A nanobody against the septation protein SpoVG

The target is the bacterial putative septation protein SpoVG: MKVTDVRIRKVTDEGKMKAIVSVTFDDEFVVHDIKIIEGQNGLFIAMPSRKMADGEFRDIAHPINSETRSRIQEAIFKEYEKSISEE

The starting binder is a nanobody (VHH): ELQLVESGGGLVQAGGSLTVSCAASGRVINIAAEGWSRQAPGKERELVAGIFRDGSTYYADTVKGRFTISRDNAKNTLYLQMNSLKPEDTAMYYCAAVVQRGGLGFYEYWGQGTQVTVSG

Each chain is numbered sequentially, without an antibody numbering scheme. All structures and changes in binding described here are computational predictions, not experimental observations.

The site spans several strands of the target, their loops and a helix. Binder A33, F52 and V98 gather around target F44, while binder F106 lies against target K35, I37 and A46. The nanobody's CDR1 loop meets target G55, E56 and F57, and CDR2 reaches target D59, S66 and R69. The end of CDR3 and the framework face target G39, Q40 and N41. Each mutant is made from the running best, initially the starting binder, and replaces it only if it ranks higher.

F52D+L104M yields a binder predicted to hold the target more loosely. Binder F52 had rested on target F44 and R69, and binder L104 on target M17, but the mutant cannot be placed reliably. Putting a carboxylate beside an aromatic ring is a plausible cost, although the methionine may contribute.

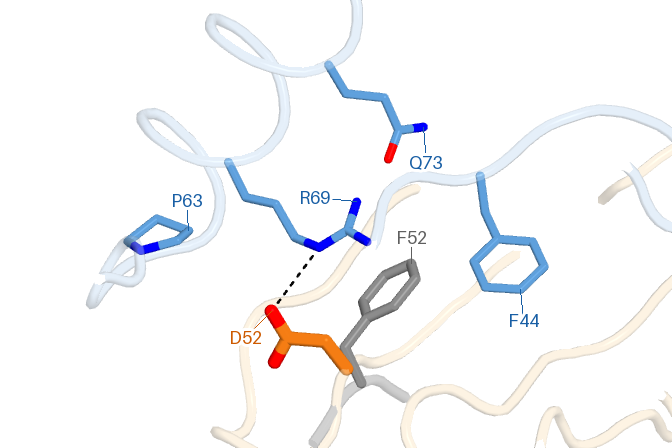
F52D is shown near target F44 and R69, with the old side chain gray, the new one orange and target residues blue. Each close-up shows one of several predicted models, with close polar atoms joined by dashes; the text counts only contacts that most of the models share.

In the model, N30V+D54W+S56E appears roughly neutral. Valine stays against target E56 and F57 but forfeits the asparagine's hydrogen bonds to the target backbone. Tryptophan trades a salt bridge with target R69 for packing on F44 and R69, and removes a negative charge near target D59. The new glutamate only grazes R69. Gains and losses may cancel, and the starting binder stays.

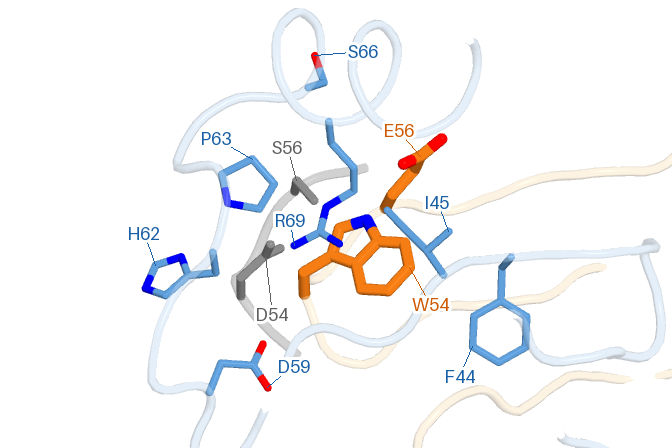
D54W and S56E are shown among target F44, D59, S66 and R69.

The binder is altered by G103S+F106N, and its predicted grip is greatly loosened. No dependable binding geometry emerges. Binder F106 had covered target K35, I37 and A46, a surface that a small polar amide probably fills poorly. Binder G103 had made little contact, but its flexibility could also matter.

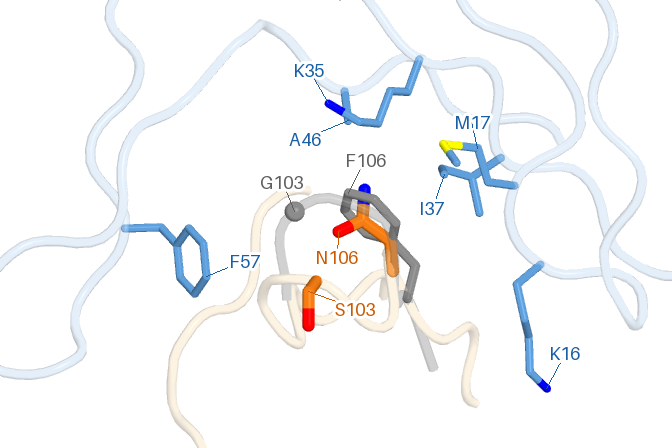
G103S and F106N are shown with target K35, I37, A46 and F57.

For S56I+Y107N, computed binding improves, and this mutant becomes the running best. Where serine touched target S66 and R69, isoleucine also reaches P63, I64 and N65. Binder T57 loses its hydrogen bonds to target S66, while binder E108 gains a salt bridge with target K16. Position 107 makes no lasting contact in either form, so broader packing is the likelier explanation, though the two mutations are not separated.

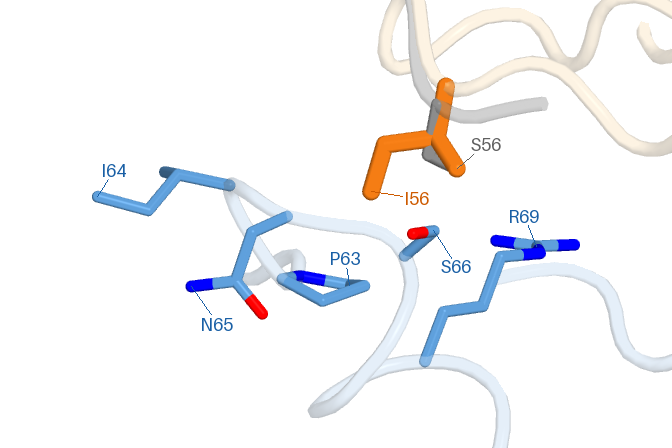
S56I is shown beside target P63, I64, N65, S66 and R69.

With I29L+R53L+R101N, interaction with the target is expected to be strongly disfavoured. The model finds no convincing complex. Binder R53 had lain against target F57 and paired with D59, and leucine cannot supply that charge. This seems a greater loss than disturbing binder I29, on target E56, or binder R101, which only brushed target F57.

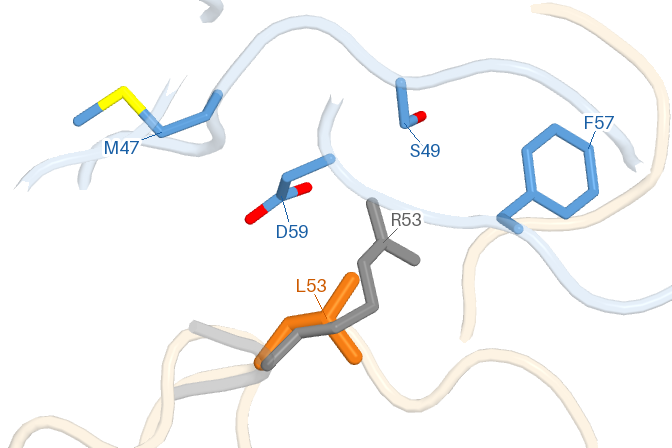
R53L is shown with target M47, S49, F57 and D59.

I29L+A33L+G102L gives a looser binder in the prediction. Binder positions 29 and 33 keep their respective contacts with target E56 and F44, and L102 newly reaches target K51. Elsewhere, binder N30, R45 and F106 lose packing against target E56, N41 and M17, respectively. Added bulk may shift the fit, but the contacts single out no cause.

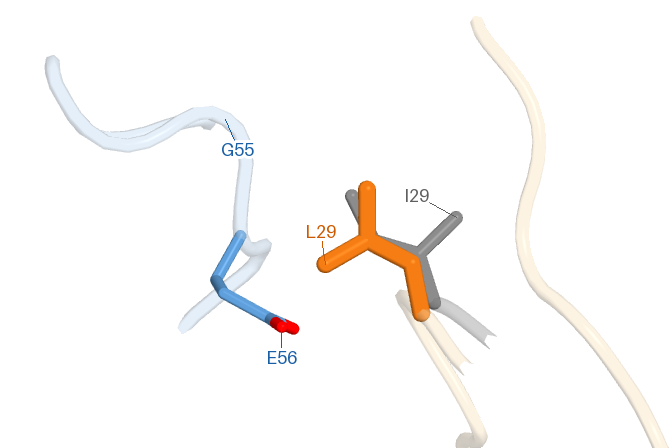
I29L is shown next to target G55 and E56.

By the calculation, F52N+G103V appears to compromise binding severely. The mutant has no trustworthy placement. Asparagine removes the binder ring that lay on target F44 and R69, while valine puts a branched side chain where glycine skimmed target K35 and F57. Lost aromatic packing and a crowded or stiffened CDR3 could both contribute.

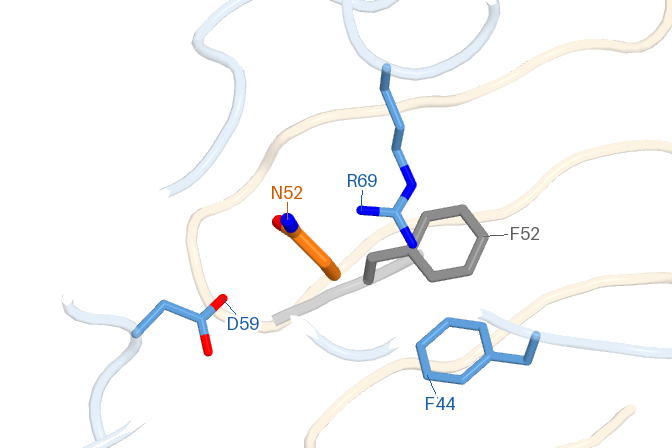
F52N is shown with target F44, D59 and R69.

The binder receives N30G+D54E+I56S, and its modelled grip tightens, making this the running best. Binder E54 keeps the salt bridge with target R69 and extends its packing from H62 to P63, although it remains near the like charge of target D59. The restored serine hydrogen bonds to R69, and binder T57 regains its bonds to target S66. Glycine uses its backbone to bond with target E56. The longer acid and the recovered polar network may together outweigh the lost isoleucine packing.

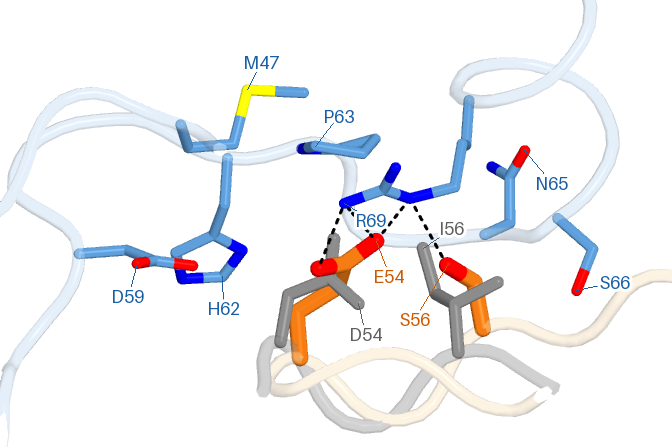
D54E and I56S are shown among target D59, H62, P63, S66 and R69.

For I29K+I31H, predicted binding is about unchanged, and neither mutation is kept. Lysine lies along target G55 and E56 as isoleucine did, presumably using its hydrocarbon stem. Histidine gives up only a glancing contact with target E56. This part of CDR1 seems tolerant of quite different chemistry.

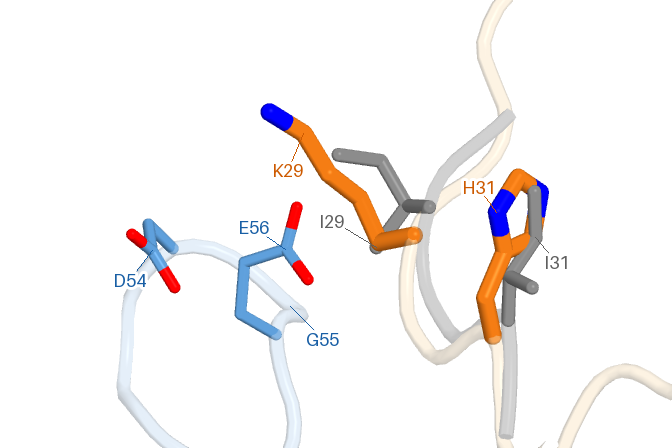
I29K and I31H are shown beside target D54, G55 and E56.

Under I29N+R53N, association is predicted to be heavily disfavoured. No bound arrangement is well supported. Binder I29 had touched target G55 and E56, and binder R53 had engaged target F57 and D59. Since position 29 accommodates lysine, the missing arginine salt bridge is the stronger suspect, though asparagine at 29 is not cleared.

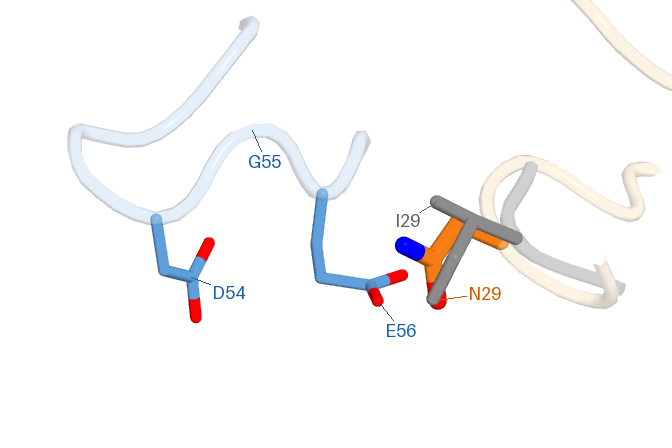
I29N is shown near target D54, G55 and E56.

T57L+E108Y produces a binder of lower computed affinity. Leucine retains the backbone hydrogen bond to target S66 but lacks the hydroxyl for the side-chain bond. Tyrosine settles against target E38 and G39, giving up the glutamate's salt bridge with K16 and its bond to the Q40 backbone. The new packing apparently does not repay these polar losses.

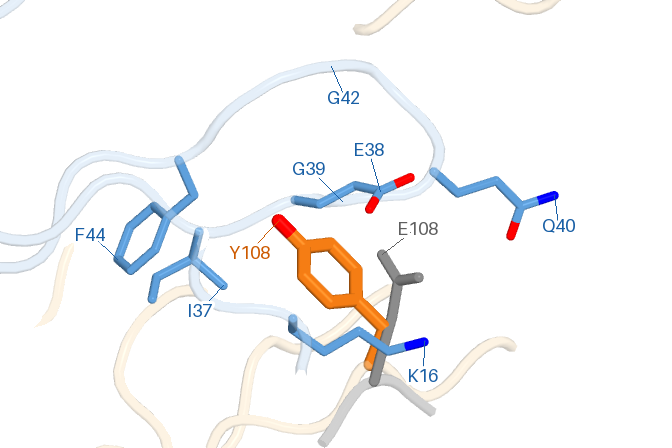
E108Y is shown with target K16, E38, G39 and Q40.

As modelled, G30A+F52H+E54D appears to weaken binding. Alanine adds contact with target F57, and histidine stays on target F44 and R69 while hydrogen bonding to the latter. The shorter acid, however, no longer reaches target P63, and binder S56 loses its bond to R69. Reduced reach at 54 or a more polar ring at 52 may cost more than the added contacts return.

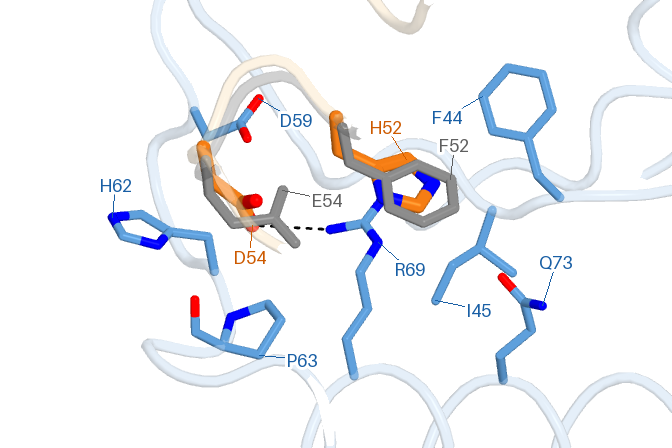
F52H and E54D are shown among target F44, H62, P63 and R69.

The binder is changed by V98I+R101M, and its predicted grip stays much as it was. Isoleucine sits on target F44 just as valine did, and methionine, like arginine, only skirts target K51 and F57. Position 98 seems to have room for an extra carbon, and the charge at 101 looks dispensable. The running best is retained.

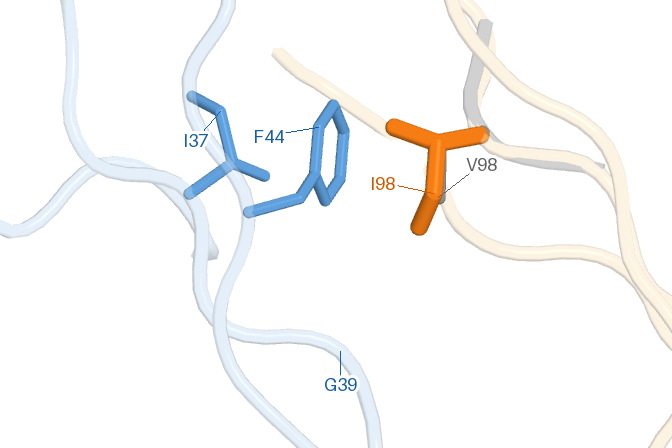
V98I is shown beside target I37, G39 and F44.

For Q100M+E108L, computed binding is far weaker. The model cannot settle on a complex. Binder Q100 had hydrogen bonded to target S49 while resting on F57, and binder E108 had linked target K16 and the Q40 backbone. Both replacements offer comparable bulk without the polar groups, which suggests that filling the space is insufficient at one or both positions.

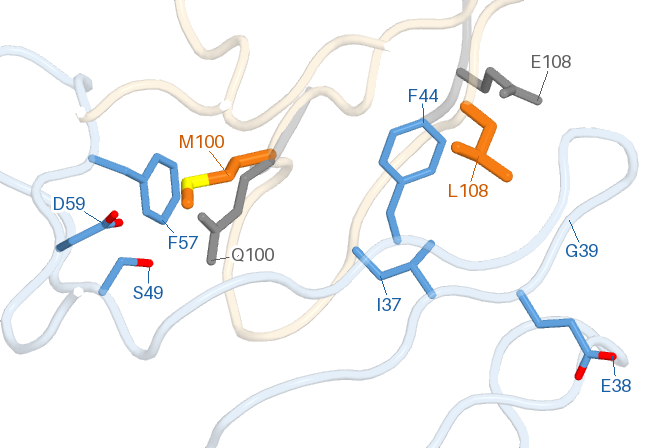
Q100M and E108L are shown with target G39, F44, S49 and F57.

With G30N+R101E, the interaction is expected to be essentially unaffected, and the pair is not carried forward. Asparagine recovers its hydrogen bonds to the backbone of target G55 and F57, but binder I29 loses contact with target G55 and E56, and binder R53 with target F57. These may be equivalent ways of meeting the same strand. Even a reversed charge seems acceptable at 101, which remains peripheral.

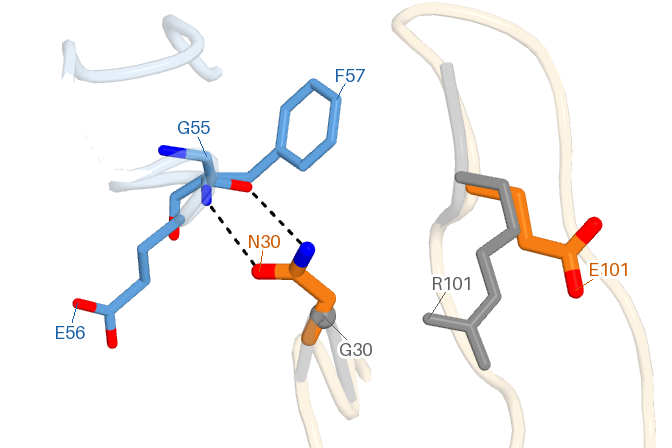
G30N and R101E are shown near target G55, E56 and F57.

R53Y+G103L yields a binder predicted to be much looser. Its position on the target becomes uncertain. Tyrosine could in principle lie against target F57, but it cannot replace the arginine's charge opposite D59. Leucine at 103 may also crowd the approach to target K35 and F57, so either mutation could be responsible.

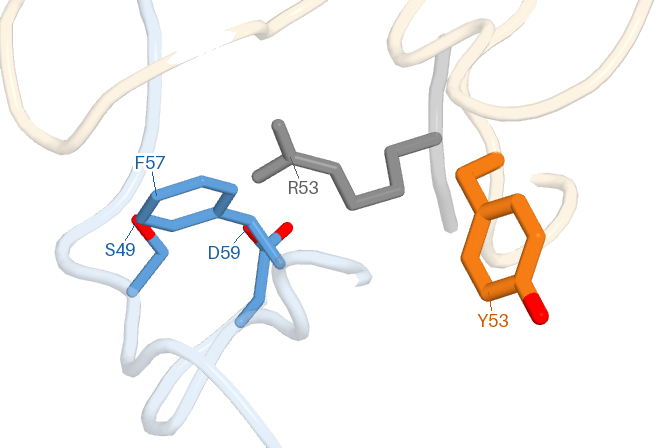
R53Y is shown with target S49, F57 and D59.

In the calculation, Y58E+N107Y appears to boost binding, and the mutant becomes the running best. Binder Y58 had no persistent partner, whereas glutamate hydrogen bonds to Q73 on the target helix. Binder S56 meanwhile loses its bond to target R69. The restored Y107 makes no stable contact, so the new helix bond is the visible explanation, though an indirect effect of 107 remains possible.

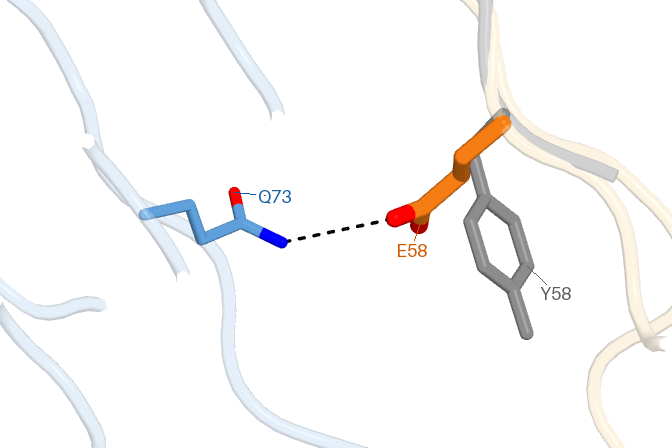
Y58E is shown beside target Q73.

The binder takes on Q100Y+F106E, and its modelled grip loosens sharply. No credible docking results. Glutamate brings charge where the binder's phenylalanine had covered target I37 and A46, and the neighbouring target K16 and K35 apparently do not compensate. Tyrosine also replaces the amide that bonded to target S49, which may add to the cost.

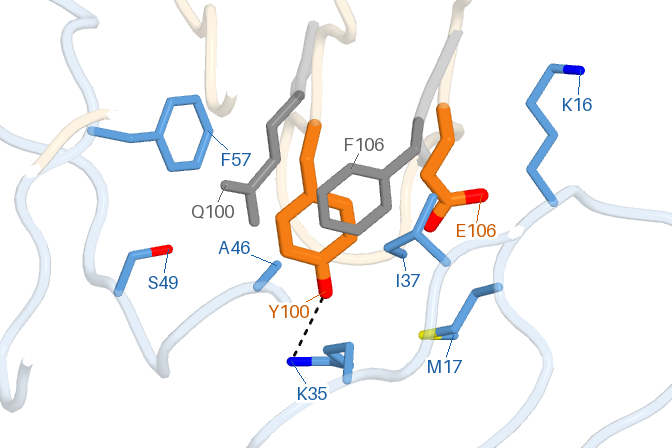
Q100Y and F106E are shown among target K16, K35, I37, A46, S49 and F57.

The best design overall is the Y58E+N107Y mutant: ELQLVESGGGLVQAGGSLTVSCAASGRVIGIAAEGWSRQAPGKERELVAGIFREGSTEYADTVKGRFTISRDNAKNTLYLQMNSLKPEDTAMYYCAAVVQRGGLGFYEYWGQGTQVTVSG

Because positions 56 and 107 have returned to their original residues, it differs from the start by N30G+D54E+Y58E. Its predicted binding is far better than that of the starting binder, and its interface is modelled with moderate confidence.

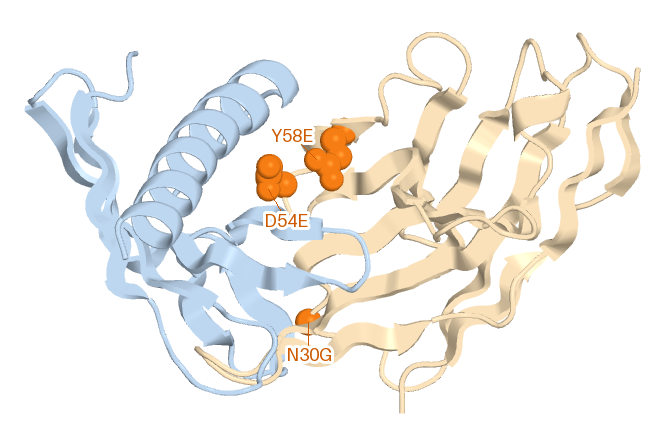
The final complex shows the target in pale blue and the binder in pale orange, with side chains that differ from the start as orange spheres.

The predictions favour a binder that covers two nonpolar patches: F52, with A33 and valine or isoleucine at 98, on target F44, and F106 on target I37 and A46. Around these they favour matched polar groups, with binder R53 opposite target D59, binder Q100 at target S49, and binder E108 at target K16 and Q40. Along the target helix, the preferred CDR2 offers E54 to R69, T57 to S66 and E58 to Q73, with either serine or isoleucine workable at 56. Binder positions 29, 30, 31 and 101 allow more variety.

The predictions argue against polar or charged replacements for the two phenylalanines, removal of the positive charge at 53, hydrophobic or aromatic substitutes at 100 and 108, and larger residues in place of G103. Every mutant combines several mutations, so these preferences are inferences, firmest where different combinations point to the same position.